# Substitutions in a nanobody against an MmcQ/YjbR family protein

The target, an MmcQ/YjbR family DNA-binding protein from an unclassified Phenylobacterium: MTEAEFRALCLSFPDAVEGFNMGSTYFKANGKDLARLLGGGRAYFTGVPVEEVEMLVEAEPGTYWADNHYKNARCVVAQLEPLSAEVARGFLERRFRQVAKKAVLKAWEG

The starting nanobody, 114 residues long: DVQLQESGGGLVQAGGSLRLSCAASGSISRFDSMGWWRQAPGKEREFVARIFISGASKLADSVKGRFTISIDSAENTLALQMNRLKPEDTAVYYCFARSEDDYWGQGTQVTVSS

The two are predicted to dock like this:
């Protein structure tokens, strides 16, 4: 998927906001990180189980890698180009469920 | 109020196939992982397969190459395709999901006749 498609997908979630910090675009929901757009066609996903990060990097090292820059073992960086919208949505929906207020989540699941 | 419901178990001859399904009452995207465990009479419950929402998966060595685990996000279901079944695969198969809490289905019997 493209950076523009990824941006639109992030902003499709309830209360999602876009910001810019230190050379990257970030998306937040309920004041917490939802995802980031890192430039160079890369996305940052958080709230990812450590075992899943390890498995993704091992299975698809051309698409996924762990990035020590963020000091967060529960994150994975991905190339957007080979990434399907379905897989990206899965990462984002799980993170949104982790951060959204219960009332927002119930309305969204509705 | 999460409920897991297995289906697809039954009796099959050795070498045959079965497809197990697990339906969740809430969205499966809420779980860190889902999977299958099994328990034969008089034995401990053992790991069979695990999958994450990304599609990343792991199978027990005893079932690699014969079983495939998958998630269908559109159907909100977890599946286990079991091929080249052996009598030693006979067990009650449990759907499992993990988030902050662990959730188990009631189990479905798989019996493989020789």

The site is mostly helical. One stretch of the target presents Glu51, Glu52, Met55 and Leu56, just after Pro49 in a loop, and another runs from Glu86 to Arg97. The nanobody initially meets the first mainly through CDR2, whose tip also reaches target Gly90, Phe91 and Arg94, while CDR1 contacts Pro49 and Arg97. Numbering is sequential along each chain and follows no antibody scheme.

Nothing here is measured: the structures are predicted, and each effect on binding is judged from how a model scores the interface. Every mutant is compared with the parent, the best design up to that point.

## I53K and S54N

This CDR2 mutant is far inferior to the parent by the score, and it cannot be placed reliably on the target. In the parent, Ile53 lies against target Gly90 and Arg94, while Ser54 hydrogen-bonds to Glu52 through both backbone and side chain and nestles against Leu56 and Phe91. Lysine may bring positive charge too near Arg94, or asparagine may crowd the serine's niche.

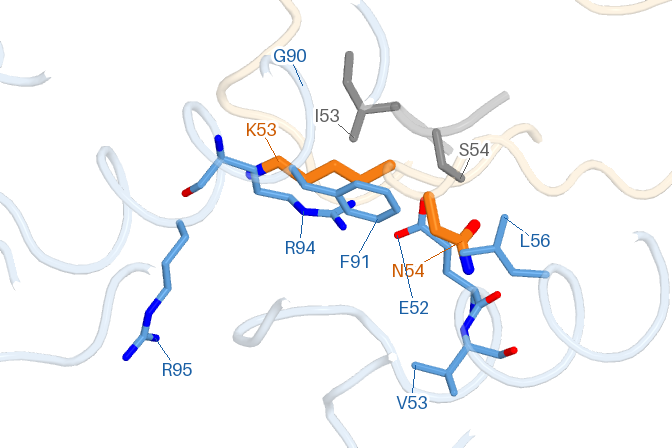
S54N and I53K overlaid on the parent's pose near target Glu52, Phe91 and Arg94, with old side chains gray, new ones orange and target residues blue. In every panel, a dashed line is a polar contact in that particular model; the text goes by what most predictions agree on, which may be fewer bonds.

## D32Q and R50Y

By the score, this mutant is superior, and it becomes the parent. In CDR2, Tyr50 trades arginine's salt bridge with target Glu51 for a hydrogen bond, and rests against both Glu51 and Met55. In CDR1, Asp32 leans on target Pro49, whereas Gln32 only grazes Pro49 and Arg94. The added nonpolar contact may help, as may removing a negative charge near an acidic helix.

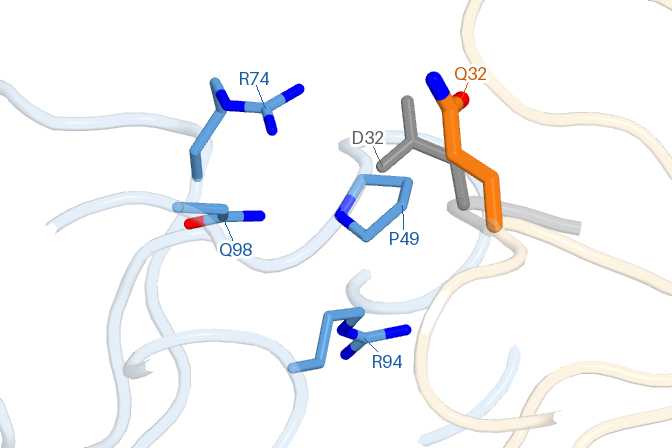
D32Q with target Pro49, Arg74, Arg94 and Gln98.

## G55R and A56V

The score rates these CDR2 substitutions superior, so both are carried forward. Gly55 has no consistent partner, but Arg55 reaches target Glu86 and forms a salt bridge. Val56 keeps alanine's contacts with target Met55 and Leu56 and offers them more hydrocarbon surface. Either change could plausibly outweigh the accompanying loss of contact between the binder's Ile53 and target Arg94.

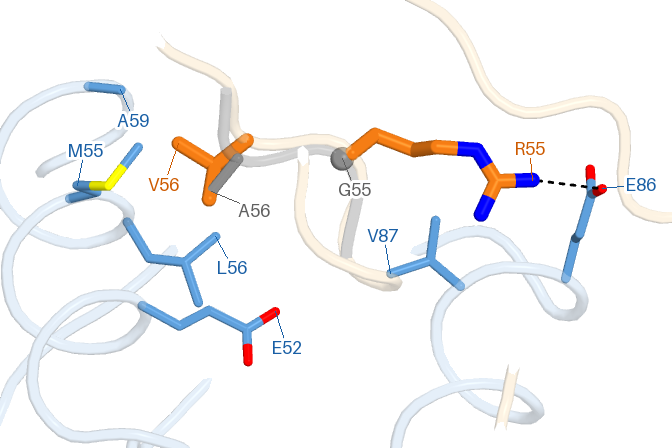
A56V and G55R with target Met55, Leu56 and Glu86.

## F52M and S57L

This pair is far inferior by the score, and its binding mode is uncertain. The parent's Phe52 spreads across target Pro49, Glu51, Glu52 and Met55, whereas Ser57 only brushes Met55. Methionine is hydrophobic too, but its flexible chain probably cannot replace a broad, flat ring. Leu57 may share the blame.

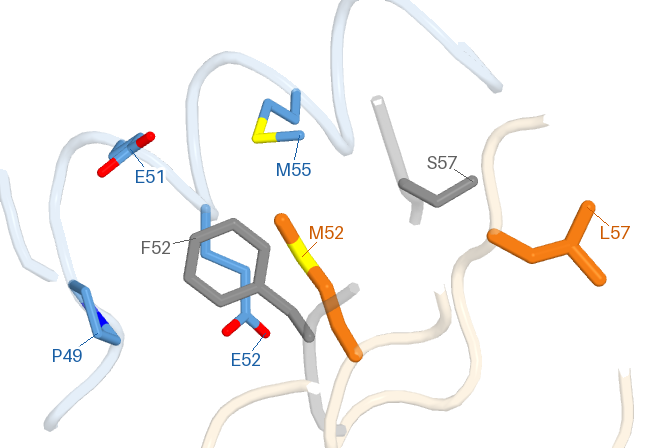
F52M and S57L with target Pro49, Glu51, Glu52 and Met55.

## Q32W and F52K

The mutant comes out far inferior by the score, with no dependable placement. Lys52 could in principle pair with target Glu51 or Glu52, but it gives up the ring that covers Pro49 and Met55. Trp32 also adds considerable bulk where glutamine makes only glancing contact.

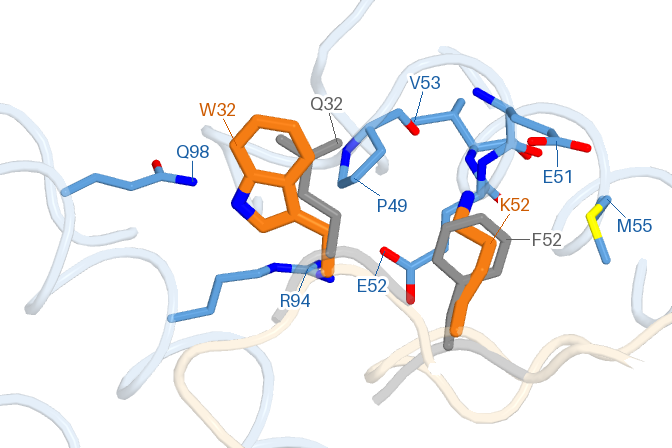
F52K and Q32W overlaid on the parent's pose near target Pro49, Glu51, Met55 and Arg94.

## F52P and I53N

With these neighboring substitutions, the design is far inferior by the score and the model finds no convincing complex. Proline removes the aromatic surface and restricts the CDR2 backbone. Asparagine puts a polar amide where Ile53 covers target Gly90. Both nonpolar contacts are probably weakened.

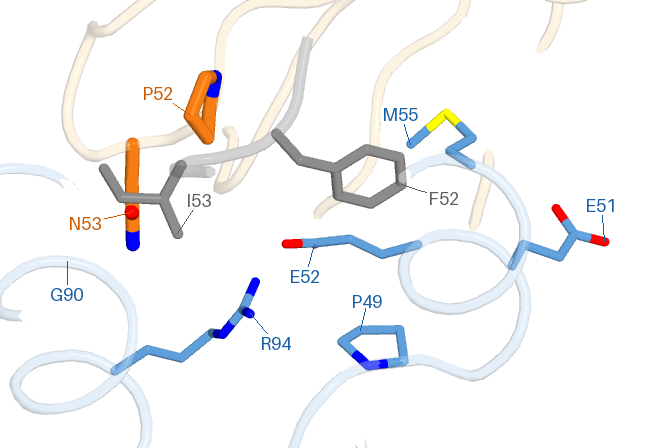
F52P and I53N with target Pro49, Glu52, Met55, Gly90 and Arg94.

## S29N and F52G

The score marks this mutant as far inferior, and its orientation is unresolved. The parent's Ser29, in CDR1, hydrogen-bonds to target Glu93 and Arg97, an arrangement the longer asparagine may not reproduce. Gly52 looks the more drastic change, since it leaves no side chain against Pro49 and Met55 and may loosen the loop.

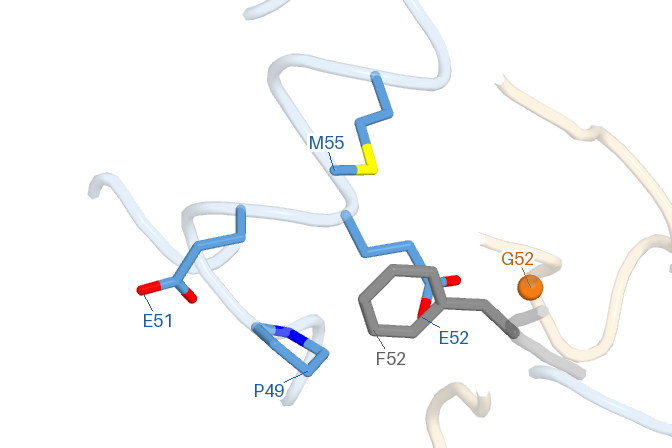
F52G with target Pro49, Glu51, Glu52 and Met55.

## S29N and F52N

Pairing Asn29 with Asn52 is likewise far inferior by the score, again without a trustworthy pose. A small amide could hydrogen-bond to the target's glutamates, but seems a poor replacement for the ring's nonpolar face. Because Asn29 appears in both this mutant and the previous one, its own cost stays unknown.

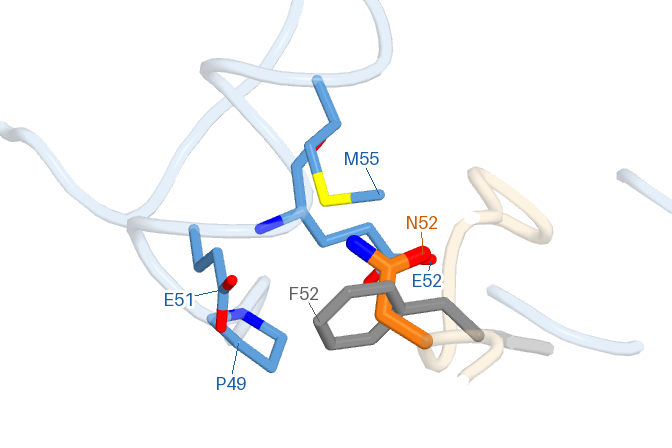
F52N overlaid on the parent's pose with target Pro49, Glu51, Glu52 and Met55.

## R30W and I53L

This combination is far inferior to the parent by the score. Trp30 in CDR1 lies against target Arg97, as Arg30 does. Leu53 contacts target Arg94 instead of Gly90, and the binder's framework Ser73 loses a hydrogen bond to Glu86. Isoleucine's branching may suit the surface at Gly90 better, but these modest shifts do not fully explain so large a drop.

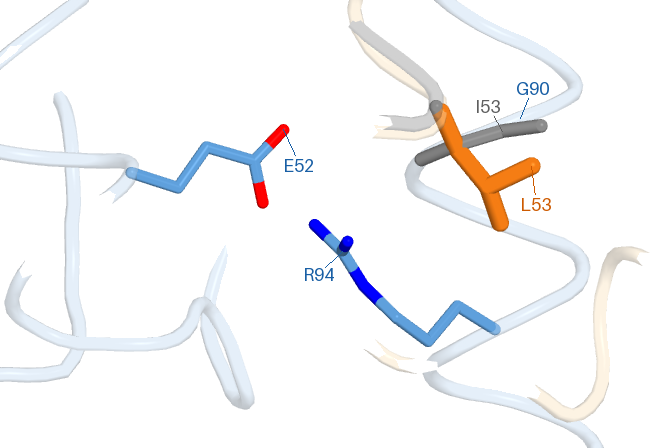
I53L with target Glu52, Gly90 and Arg94.

## F52T and S57T

Two threonines in CDR2 leave the design far inferior by the score, with no settled position on the target. Thr52 is probably too short to span target Pro49, Glu51, Glu52 and Met55 as phenylalanine does. Thr57 adds only a methyl group where serine hardly meets Met55, so the missing ring is the likelier cause.

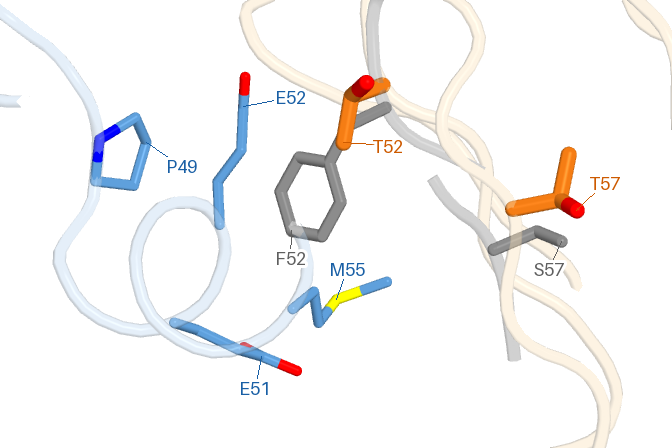
F52T and S57T with target Pro49, Glu51, Glu52 and Met55.

## S29E and R55N

By the score, the mutant is far inferior. Glu29 gives up serine's hydrogen bonds and puts a negative charge beside target Glu93. Asn55 loses the salt bridge to target Glu86 and merely skims Val87, while the binder's Ser73 also parts from Glu86. A new repulsion and a lost attraction probably both contribute.

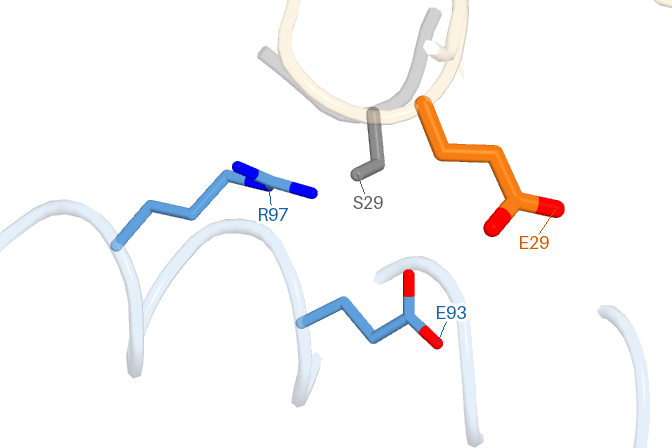
S29E with target Glu93 and Arg97.

## R30S and Y50K

This mutant is superior by the score and takes over as the parent. Lys50 makes a salt bridge to target Glu51 and lies along it, though tyrosine's contact with Met55 goes. Ser30 scarcely reaches target Arg97, so the change may relieve repulsion between two arginines. The binder's Ile53 regains Arg94, while Ser73 leaves Glu86. Better charge matching is a reasonable reading, with the credit undivided.

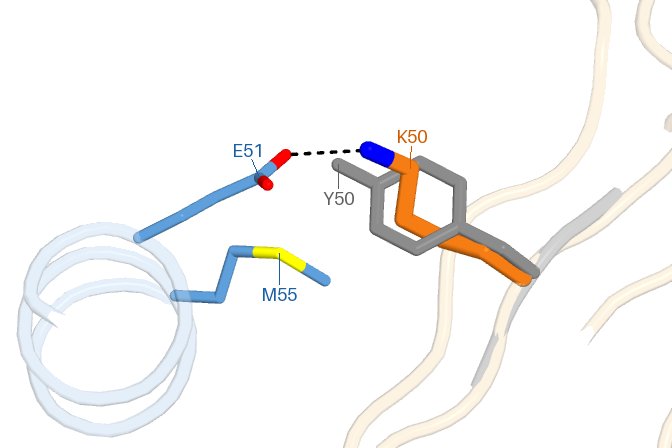
Y50K with target Glu51 and Met55.

## F31L and K50R

The score finds this pair inferior. Arg50 keeps the positive charge but only grazes target Glu51, losing lysine's salt bridge. Arginine does form that bridge in the starting design, so its fit appears to depend on its surroundings. In CDR1, Leu31 has the same marginal contact with target Arg94 as Phe31, although it could alter the loop's shape.

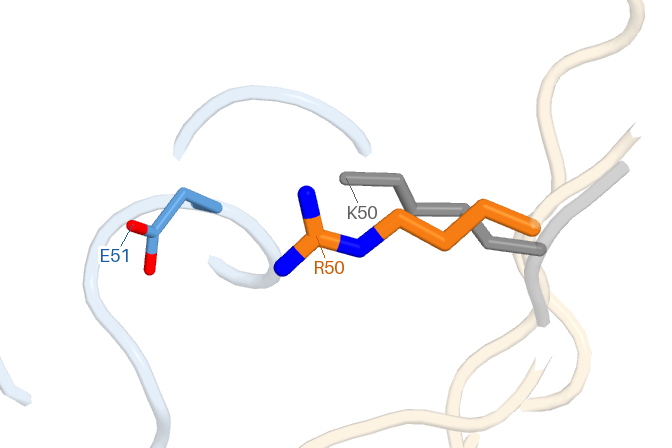
K50R with target Glu51.

## S29Y and S57F

The mutant is about level with the parent by the score, and the parent stays. Tyr29 exchanges hydrogen bonds to target Glu93 and Arg97 for surface contact with Gly90 and Glu93. Phe57, despite its size, only brushes target Met55. Elsewhere in the binder, Ser73 regains its bond to Glu86, Ser27 loses its bond to Arg97, and Lys50 lies less closely against Glu51. Gains and losses appear to cancel.

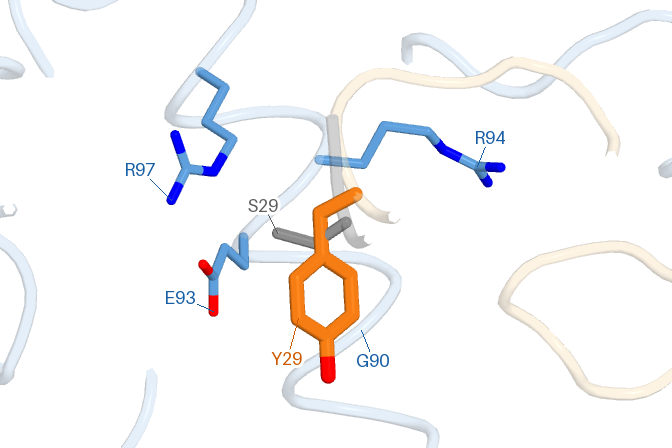
S29Y with target Gly90, Glu93, Arg94 and Arg97.

## S29Y and S99G

Here too the score is essentially unchanged, and neither substitution is kept. Tyr29 again settles against target Gly90 and Glu93. Position 99, in CDR3, has no lasting contact with the target as serine or glycine. This suggests that the ring roughly compensates for the hydrogen bonds of Ser29.

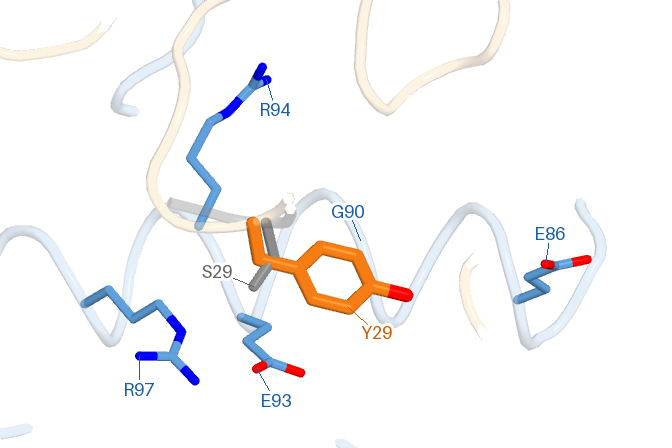
S29Y with target Glu86, Gly90, Glu93, Arg94 and Arg97.

## S27G and S54G

Replacing both serines gives a design far inferior by the score, with no reliable placement. Gly27 lacks the hydroxyl available to target Arg97, and Gly54 lacks the one that bonds to Glu52. Both may also make their loops more flexible. Since the S29Y and S57F mutant loses the Ser27 bond at little net cost, position 54 is the stronger suspect.

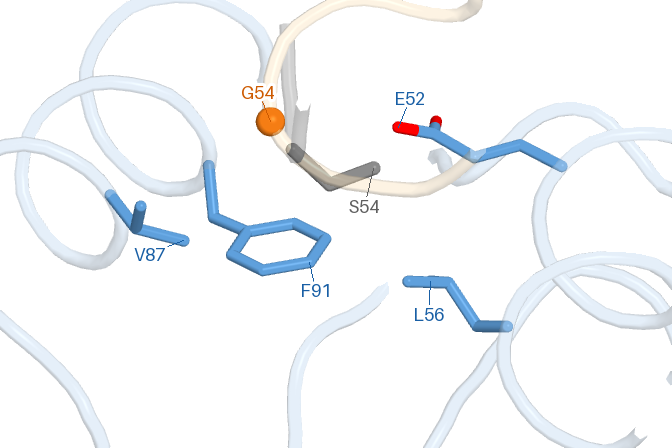
S54G overlaid on the parent's pose with target Glu52, Leu56, Val87 and Phe91.

## S27W and S29W

Two tryptophans in CDR1 are far inferior by the score. Trp27 only skims target Arg97 and Glu109, while Trp29 rests on Gly90 and Glu93, so neither keeps its hydrogen bond to Arg97. The binder's Ser73 gains a bond to Glu86, but Lys50 loses close contact with Glu51. These changes resemble those of the S29Y and S57F mutant and do not explain the drop, though two large rings may strain the loop.

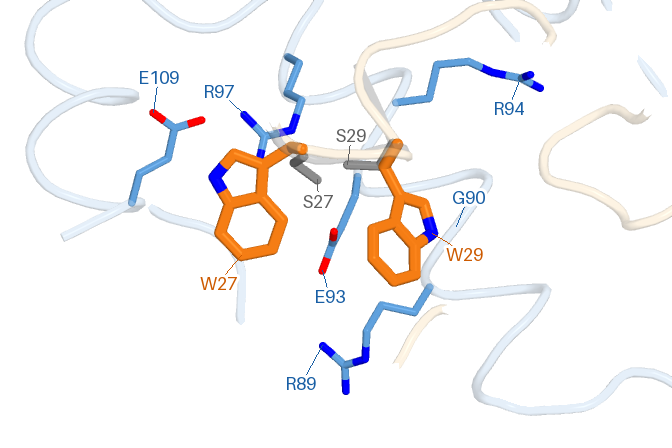
S29W and S27W with target Gly90, Glu93, Arg97 and Glu109.

## The final design and what the target favors

The best design is the R30S and Y50K mutant: DVQLQESGGGLVQAGGSLRLSCAASGSISSFQSMGWWRQAPGKEREFVAKIFISRVSKLADSVKGRFTISIDSAENTLALQMNRLKPEDTAVYYCFARSEDDYWGQGTQVTVSS

It differs from the start by R30S, D32Q, R50K, G55R and A56V. It is far superior to the start by the score, and its interface is predicted with confidence.

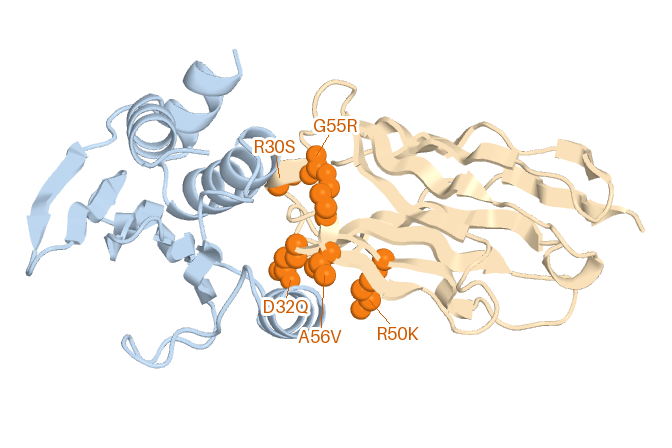
The final complex, with the target pale blue, the binder pale orange and side chains that differ from the start as orange spheres.

The predictions favor an interface carried by CDR2. Its nonpolar center is Phe52 over target Pro49, Glu51, Glu52 and Met55, with Ile53 against Gly90 and Arg94, and a compact valine at 56 against Met55 and Leu56. Position 54 suits a small serine that hydrogen-bonds to Glu52. Positive charges flank this center, with Lys50 pairing with target Glu51 and Arg55 with Glu86. In CDR1, Ser27 bonds to target Arg97 and Ser29 to both Glu93 and Arg97, with tyrosine tolerated at 29.

The predictions argue against replacing Phe52, Ile53 or Ser54, putting an acid beside target Glu93, shortening Arg55, or loading CDR1 with tryptophan. Every mutant carries two substitutions, so these preferences for single positions remain inferences.